Variants of a nanobody against the YjcQ protein

The target was the YjcQ protein from Coriobacteriia: MARDDMHVIMYTILKYLYECLKSGIDPDPLKFSAEALGINERYWTAIVADLANRGYIRGVVVVHKPSGDVVQVVNPSVTIEGVEFMMENSMMQKALDFVKEAKSAIPFV

The starting nanobody, numbered sequentially along the chain, was: QLQLVESGGGLVQAGGSMRLSCAASRNFLGYIMGWHRQAPGKQRELVAKILLDVTVYADSVKGRFTISRDNTKNTVYLQMNSLKVEDTAVYYCAALRLYTRETYWGQGTQVTVSS

All structures and outcomes described here came from computer prediction, and none was measured in an experiment.

The first variant carried Y99→E in CDR3, where the tyrosine had rested against the target's I39 and Y43. Predicted binding was greatly reduced, and the nanobody could not be placed reliably on the target. A likely cause was the arrival of a negative charge beside a hydrophobic patch and the target's acidic D5.

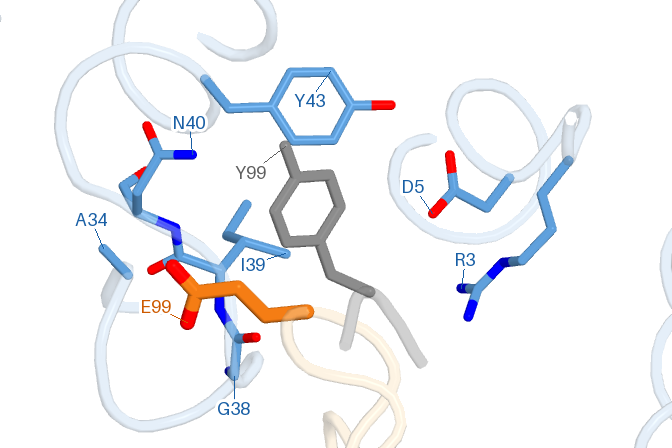
Y99→E is laid onto the earlier pose near target D5, I39 and Y43, with the old side chain gray, the new one orange and target residues blue. In every panel, a dashed line is a polar contact in that particular model; some don't hold up in repeat predictions, and the text doesn't count them.

L98→R + R101→E changed two CDR3 residues that both touched target F98, with R101 also lying near the like-charged target R3. This variant underperformed the starting design by a wide margin in silico and had no dependable binding geometry. Burying an arginine may have outweighed any relief of repulsion, although either edit could have been responsible.

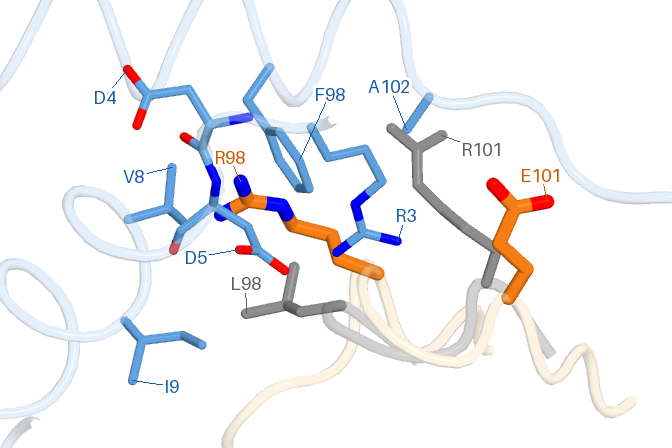
L98→R + R101→E is overlaid on the earlier pose beside target R3, D5, V8 and F98.

In CDR1, R26→I replaced an arginine that only grazed target E35 and A36. Predicted binding was unchanged, so the starting design remained the current lead. The isoleucine made no lasting contact, suggesting that neither side chain contributed much here.

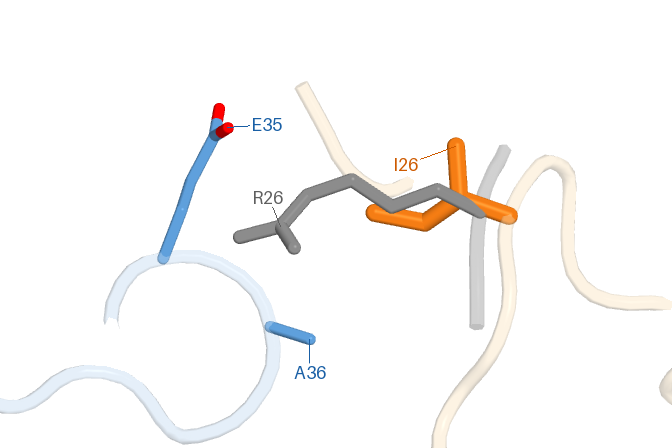
R26→I is shown with target E35 and A36.

K49→V + D53→E altered the polar contacts of CDR2. K49 had touched target V99 and donated hydrogen bonds to the backbone of V99, K100 and A102, while D53 had a hydrogen bond to target Y11 and a salt bridge to K15. The modelled interface deteriorated sharply, leaving no trustworthy pose. Valine cannot supply lysine's hydrogen bonds, and glutamate holds its charge farther out than aspartate, so both sets of contacts may have suffered.

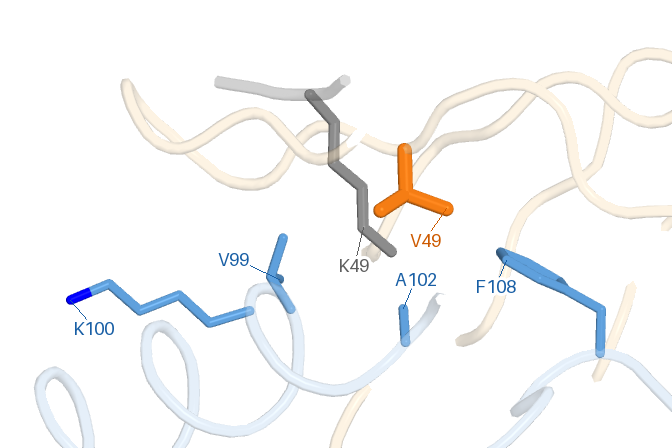
K49→V is shown with target V99, K100, A102 and F108.

R101→G removed the CDR3 side chain that lay against target F98 and close to R3. The predicted effect was strongly negative, and the binding position became uncertain. The arginine's packing may have been worth more than its charge cost, or glycine may have made the loop too flexible.

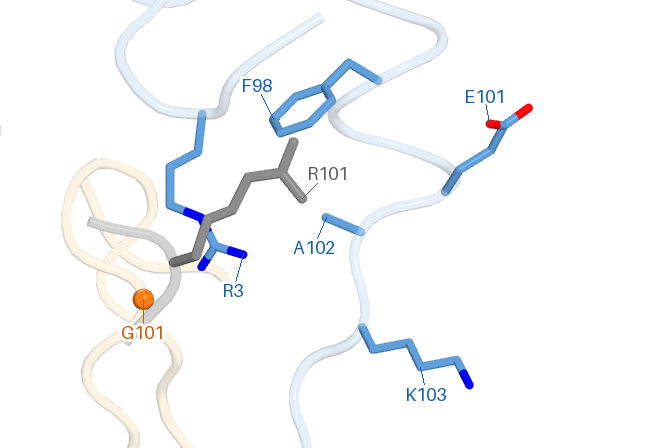
R101→G appears beside target R3, F98 and E101.

L98→I exchanged the CDR3 leucine on target F98 for its isomer. The variant was predicted to bind much more tightly and became the current lead. Isoleucine kept the F98 contact and also reached target D5 and V8. Elsewhere, CDR1 gained contacts with target E35 and A36, including a backbone hydrogen bond from binder L29, while binder N27 and T103 lost hydrogen bonds to the backbone of target K31 and A105. Branching nearer the backbone probably fitted this site better, letting one side chain bridge two target helices.

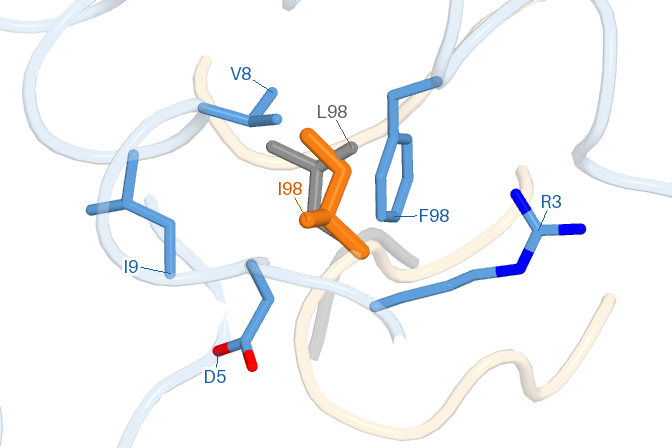
L98→I is shown among target D5, V8, I9 and F98.

K49→G removed the CDR2 lysine, which in the current lead touched target V99 and bonded to the backbone of V99 and A102. Predicted binding was severely reduced. Glycine scarcely reached V99, binder D53 lost its hydrogen bond to target Y11, and new contacts with target K103 did not compensate. The lysine thus appeared to be an anchor, its long side chain delivering an amino group to exposed backbone carbonyls.

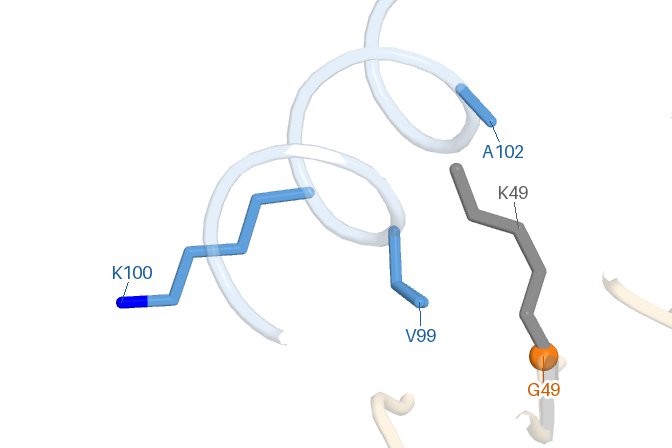
K49→G is shown with target V99, K100 and A102.

The next edit was N27→F in CDR1, where asparagine had hydrogen-bonded to target K31 and the backbone of L30, and had touched K31 and A36. The modelled interface improved, and the edit joined I98 in the current lead. Phenylalanine lay against target L30 and K31. Covering a leucine and the hydrocarbon stem of a lysine was probably worth more than surface hydrogen bonds, for which water competes.

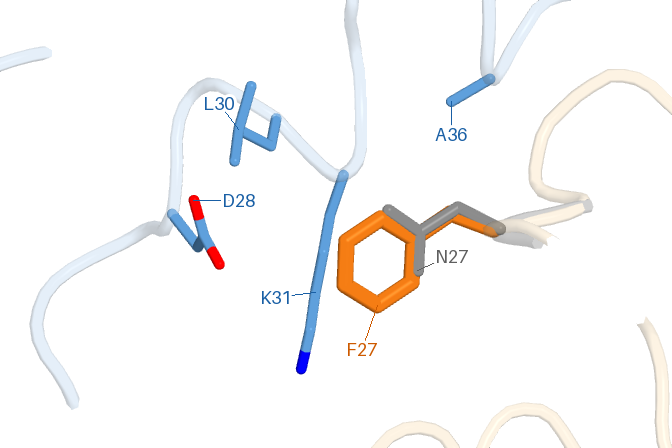
N27→F appears with target D28, L30, K31 and A36.

Y31→E + I32→Y changed neighboring CDR1 residues, the first resting on target G38 and the second on F98 and V99. The pair was predicted to bind far more weakly, and no reliable complex emerged. Lost aromatic packing at position 31 and crowding at position 32 were both plausible causes, but could not be separated.

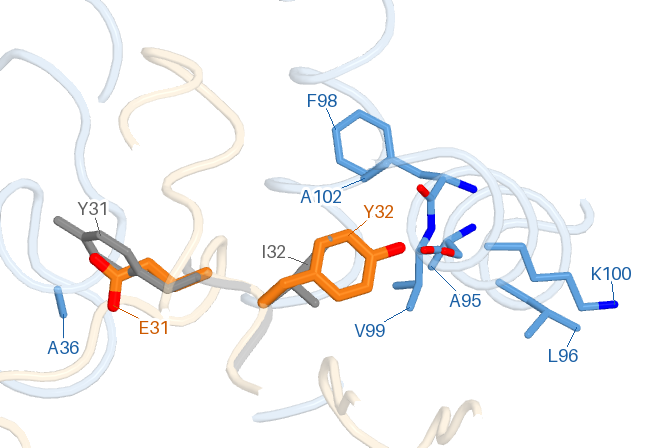
Y31→E + I32→Y is laid onto the earlier pose near target A36, F98 and V99.

F28→W enlarged a CDR1 ring that only brushed target A36. The predicted effect was negative. Tryptophan made the same marginal contact, and framework R44 gained one with target P107, so the contacts did not explain the decline.

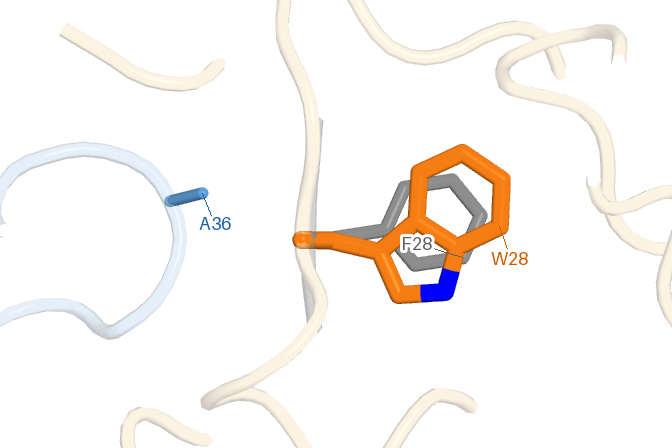
F28→W is shown beside target A36.

F27→Y added a hydroxyl to the ring lying on target L30 and K31. This variant matched the current lead in silico and was not carried forward. Tyrosine kept both contacts and also touched target A36, suggesting that the shared aromatic ring was what mattered.

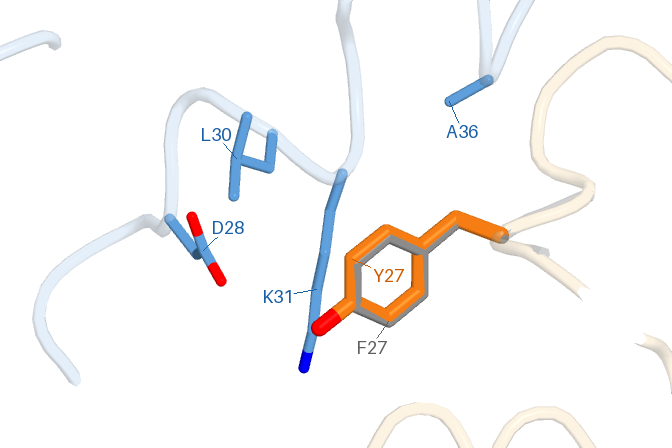
F27→Y is shown with target L30, K31 and A36.

In CDR2, V56→I lengthened a side chain that touched target K100. Predicted binding stayed about the same, and valine was retained. Isoleucine met the same residue, its extra carbon apparently finding nothing more to cover.

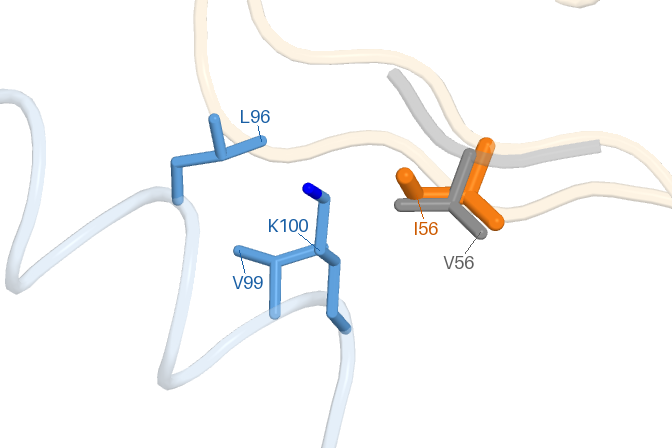
V56→I appears near target L96, V99 and K100.

L52→V + Y99→A shortened side chains in two loops. L52 in CDR2 had touched target T12 and K15, while Y99 in CDR3 had lain against target I39 and Y43 and hydrogen-bonded to N40. The variant outperformed the current lead in silico and replaced it. Valine kept the leucine's partners, whereas alanine only skimmed target D5, I9, G38 and I39. The nanobody shifted, bringing its I32 and H36 onto target F108 and its K49 to the backbone of target E101, while giving up some packing on F98, V99 and I106. Smaller side chains may have allowed a better seating, though neither edit could be credited alone. The result also suggested that the earlier glutamate at position 99 had been penalized for its charge more than for the missing ring.

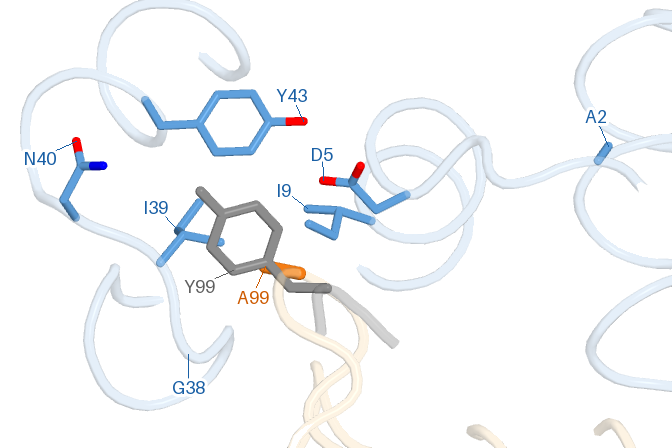
Y99→A is shown among target D5, I9, G38, I39, N40 and Y43.

G30→E added a side chain to the CDR1 glycine whose backbone hydrogen-bonded to that of target A36. The modelled interface deteriorated greatly. Glutamate pressed against target A36 and L37, the backbone bond disappeared, and the nanobody moved, losing packing from its R26 and F27. So close an approach between backbones probably left no room for a large side chain.

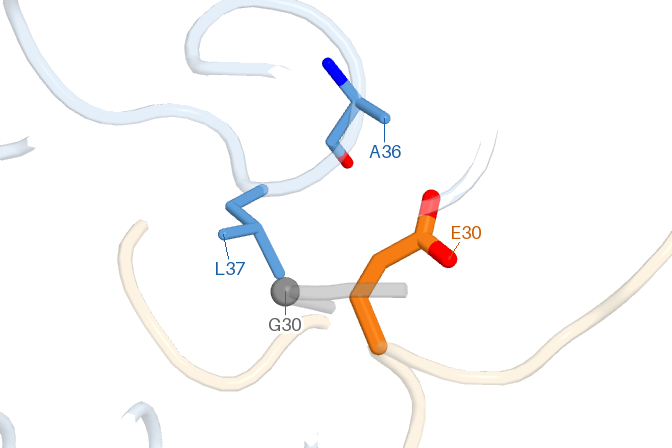
G30→E is shown against target A36 and L37.

I32→L + T103→A edited a CDR1 residue touching target V99 and F108 and a CDR3 residue touching F108. The predicted effect was neutral, and neither edit was kept. Leucine retained only V99, alanine had no persistent partner, and binder K49 and A94 also lost their packing on F108. Close packing around that target ring therefore seemed at least partly dispensable.

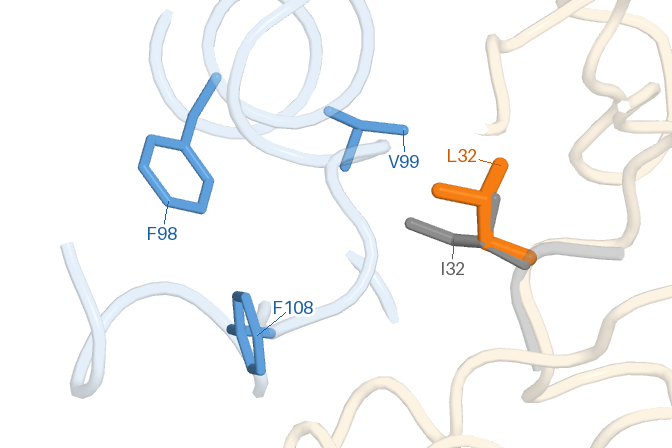
I32→L appears with target F98, V99 and F108.

T103→V swapped a hydroxyl for a methyl group beside target F108. Predicted binding was unchanged, and the current lead stood. Valine held the same contact, while binder V54 and L96 gained contacts with target V99 and F98, respectively. The threonine's hydroxyl was apparently not needed in this pose.

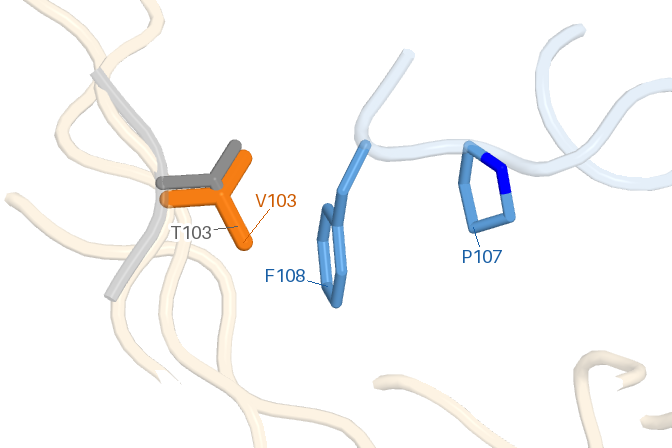
T103→V is shown beside target P107 and F108.

L29→F altered a CDR1 leucine nestled among target T12, Y16, F32 and L37. The variant was predicted to bind more weakly. Phenylalanine preserved the backbone hydrogen bond to target A36 and touched Y16 and K31, but lost T12, F32 and L37. The rigid ring was probably too large for the hydrophobic pocket that leucine had filled.

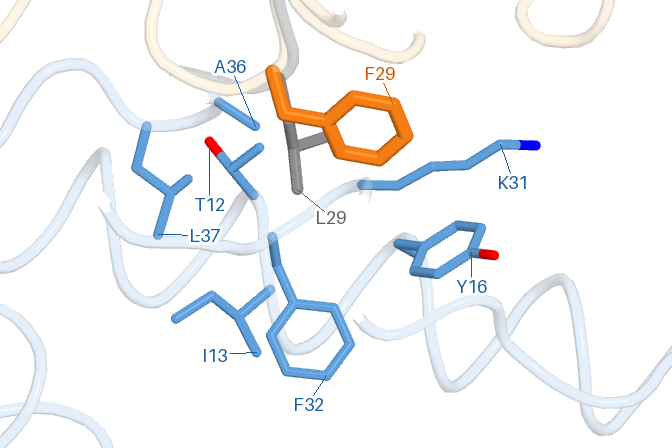
L29→F is shown among target T12, Y16, K31, F32 and L37.

V54→E + I98→Y changed a CDR2 valine on target Y11 and K100 and the CDR3 isoleucine on target D5 and V8. In silico, the pair underperformed the current lead. Both new residues kept those partners, with glutamate adding a hydrogen bond to Y11 and tyrosine reaching target V99, but binder D53 now lay near the like-charged target E19. That repulsion, partial burial of the glutamate or the tyrosine's bulk may have outweighed the added contacts.

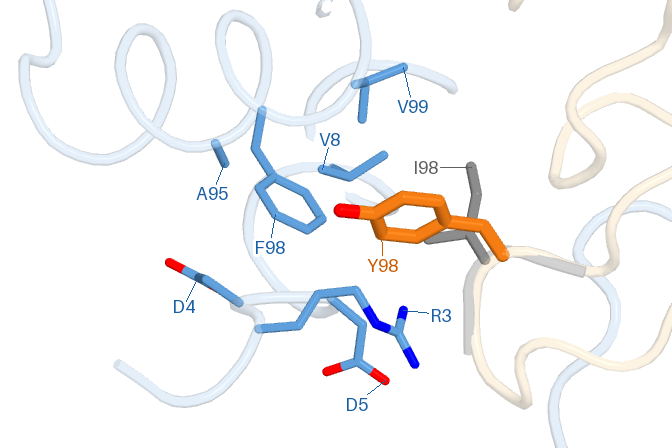
I98→Y appears with target D5, V8, F98 and V99.

G34→V replaced a CDR1 glycine that was just within reach of target F108. The modelled interface neither improved nor deteriorated, and the edit was set aside. Valine lightly touched target A105, while binder H36 and K49 lost packing on F108, again suggesting that this region tolerated rearrangement.

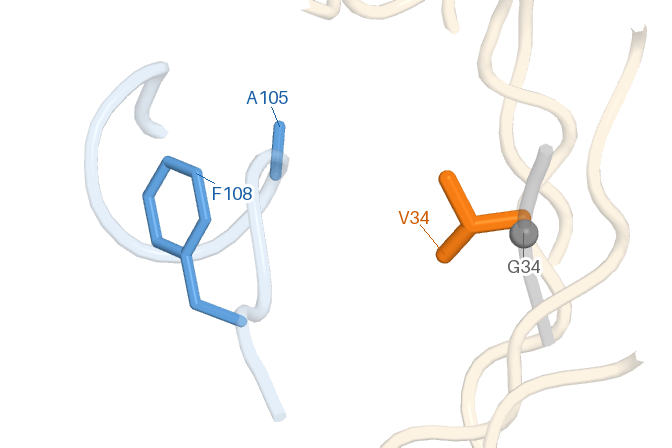
G34→V is shown with target A105 and F108.

The best design overall carried N27→F + L52→V + L98→I + Y99→A and was predicted, with a confidently modelled interface, to bind much more tightly than the starting nanobody. Its sequence was: QLQLVESGGGLVQAGGSMRLSCAASRFFLGYIMGWHRQAPGKQRELVAKILVDVTVYADSVKGRFTISRDNTKNTVYLQMNSLKVEDTAVYYCAALRIATRETYWGQGTQVTVSS

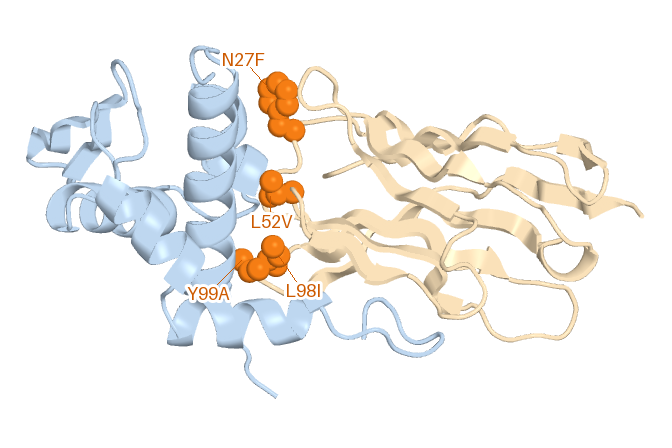
The whole final complex is shown with the target pale blue, the binder pale orange and the side chains that differ from the start as orange spheres.

Against this target, the predictions favored closely fitted hydrophobic side chains combined with hydrogen bonds to the target backbone. In CDR1, that meant an aromatic ring at position 27 over target L30 and K31, leucine at 29 in the pocket of target T12, Y16, F32 and L37, and glycine at 30 against the backbone of target A36. In CDR2, they favored lysine at 49 to bond with the backbone near target V99, alongside an aspartate at 53 facing target Y11 and K15, although that aspartate was never edited alone. In CDR3, they favored isoleucine at 98 against target D5 and V8 and the retention of arginine at 101. Alanine at 99 and valine at 52 were favored as a pair.

Binder positions 26, 34, 56 and 103 accepted the edits tried without predicted gain. The predictions argued against shortening K49, putting glycine at 101, placing glutamate at 30 or 99, and enlarging the side chains at 28 or 29.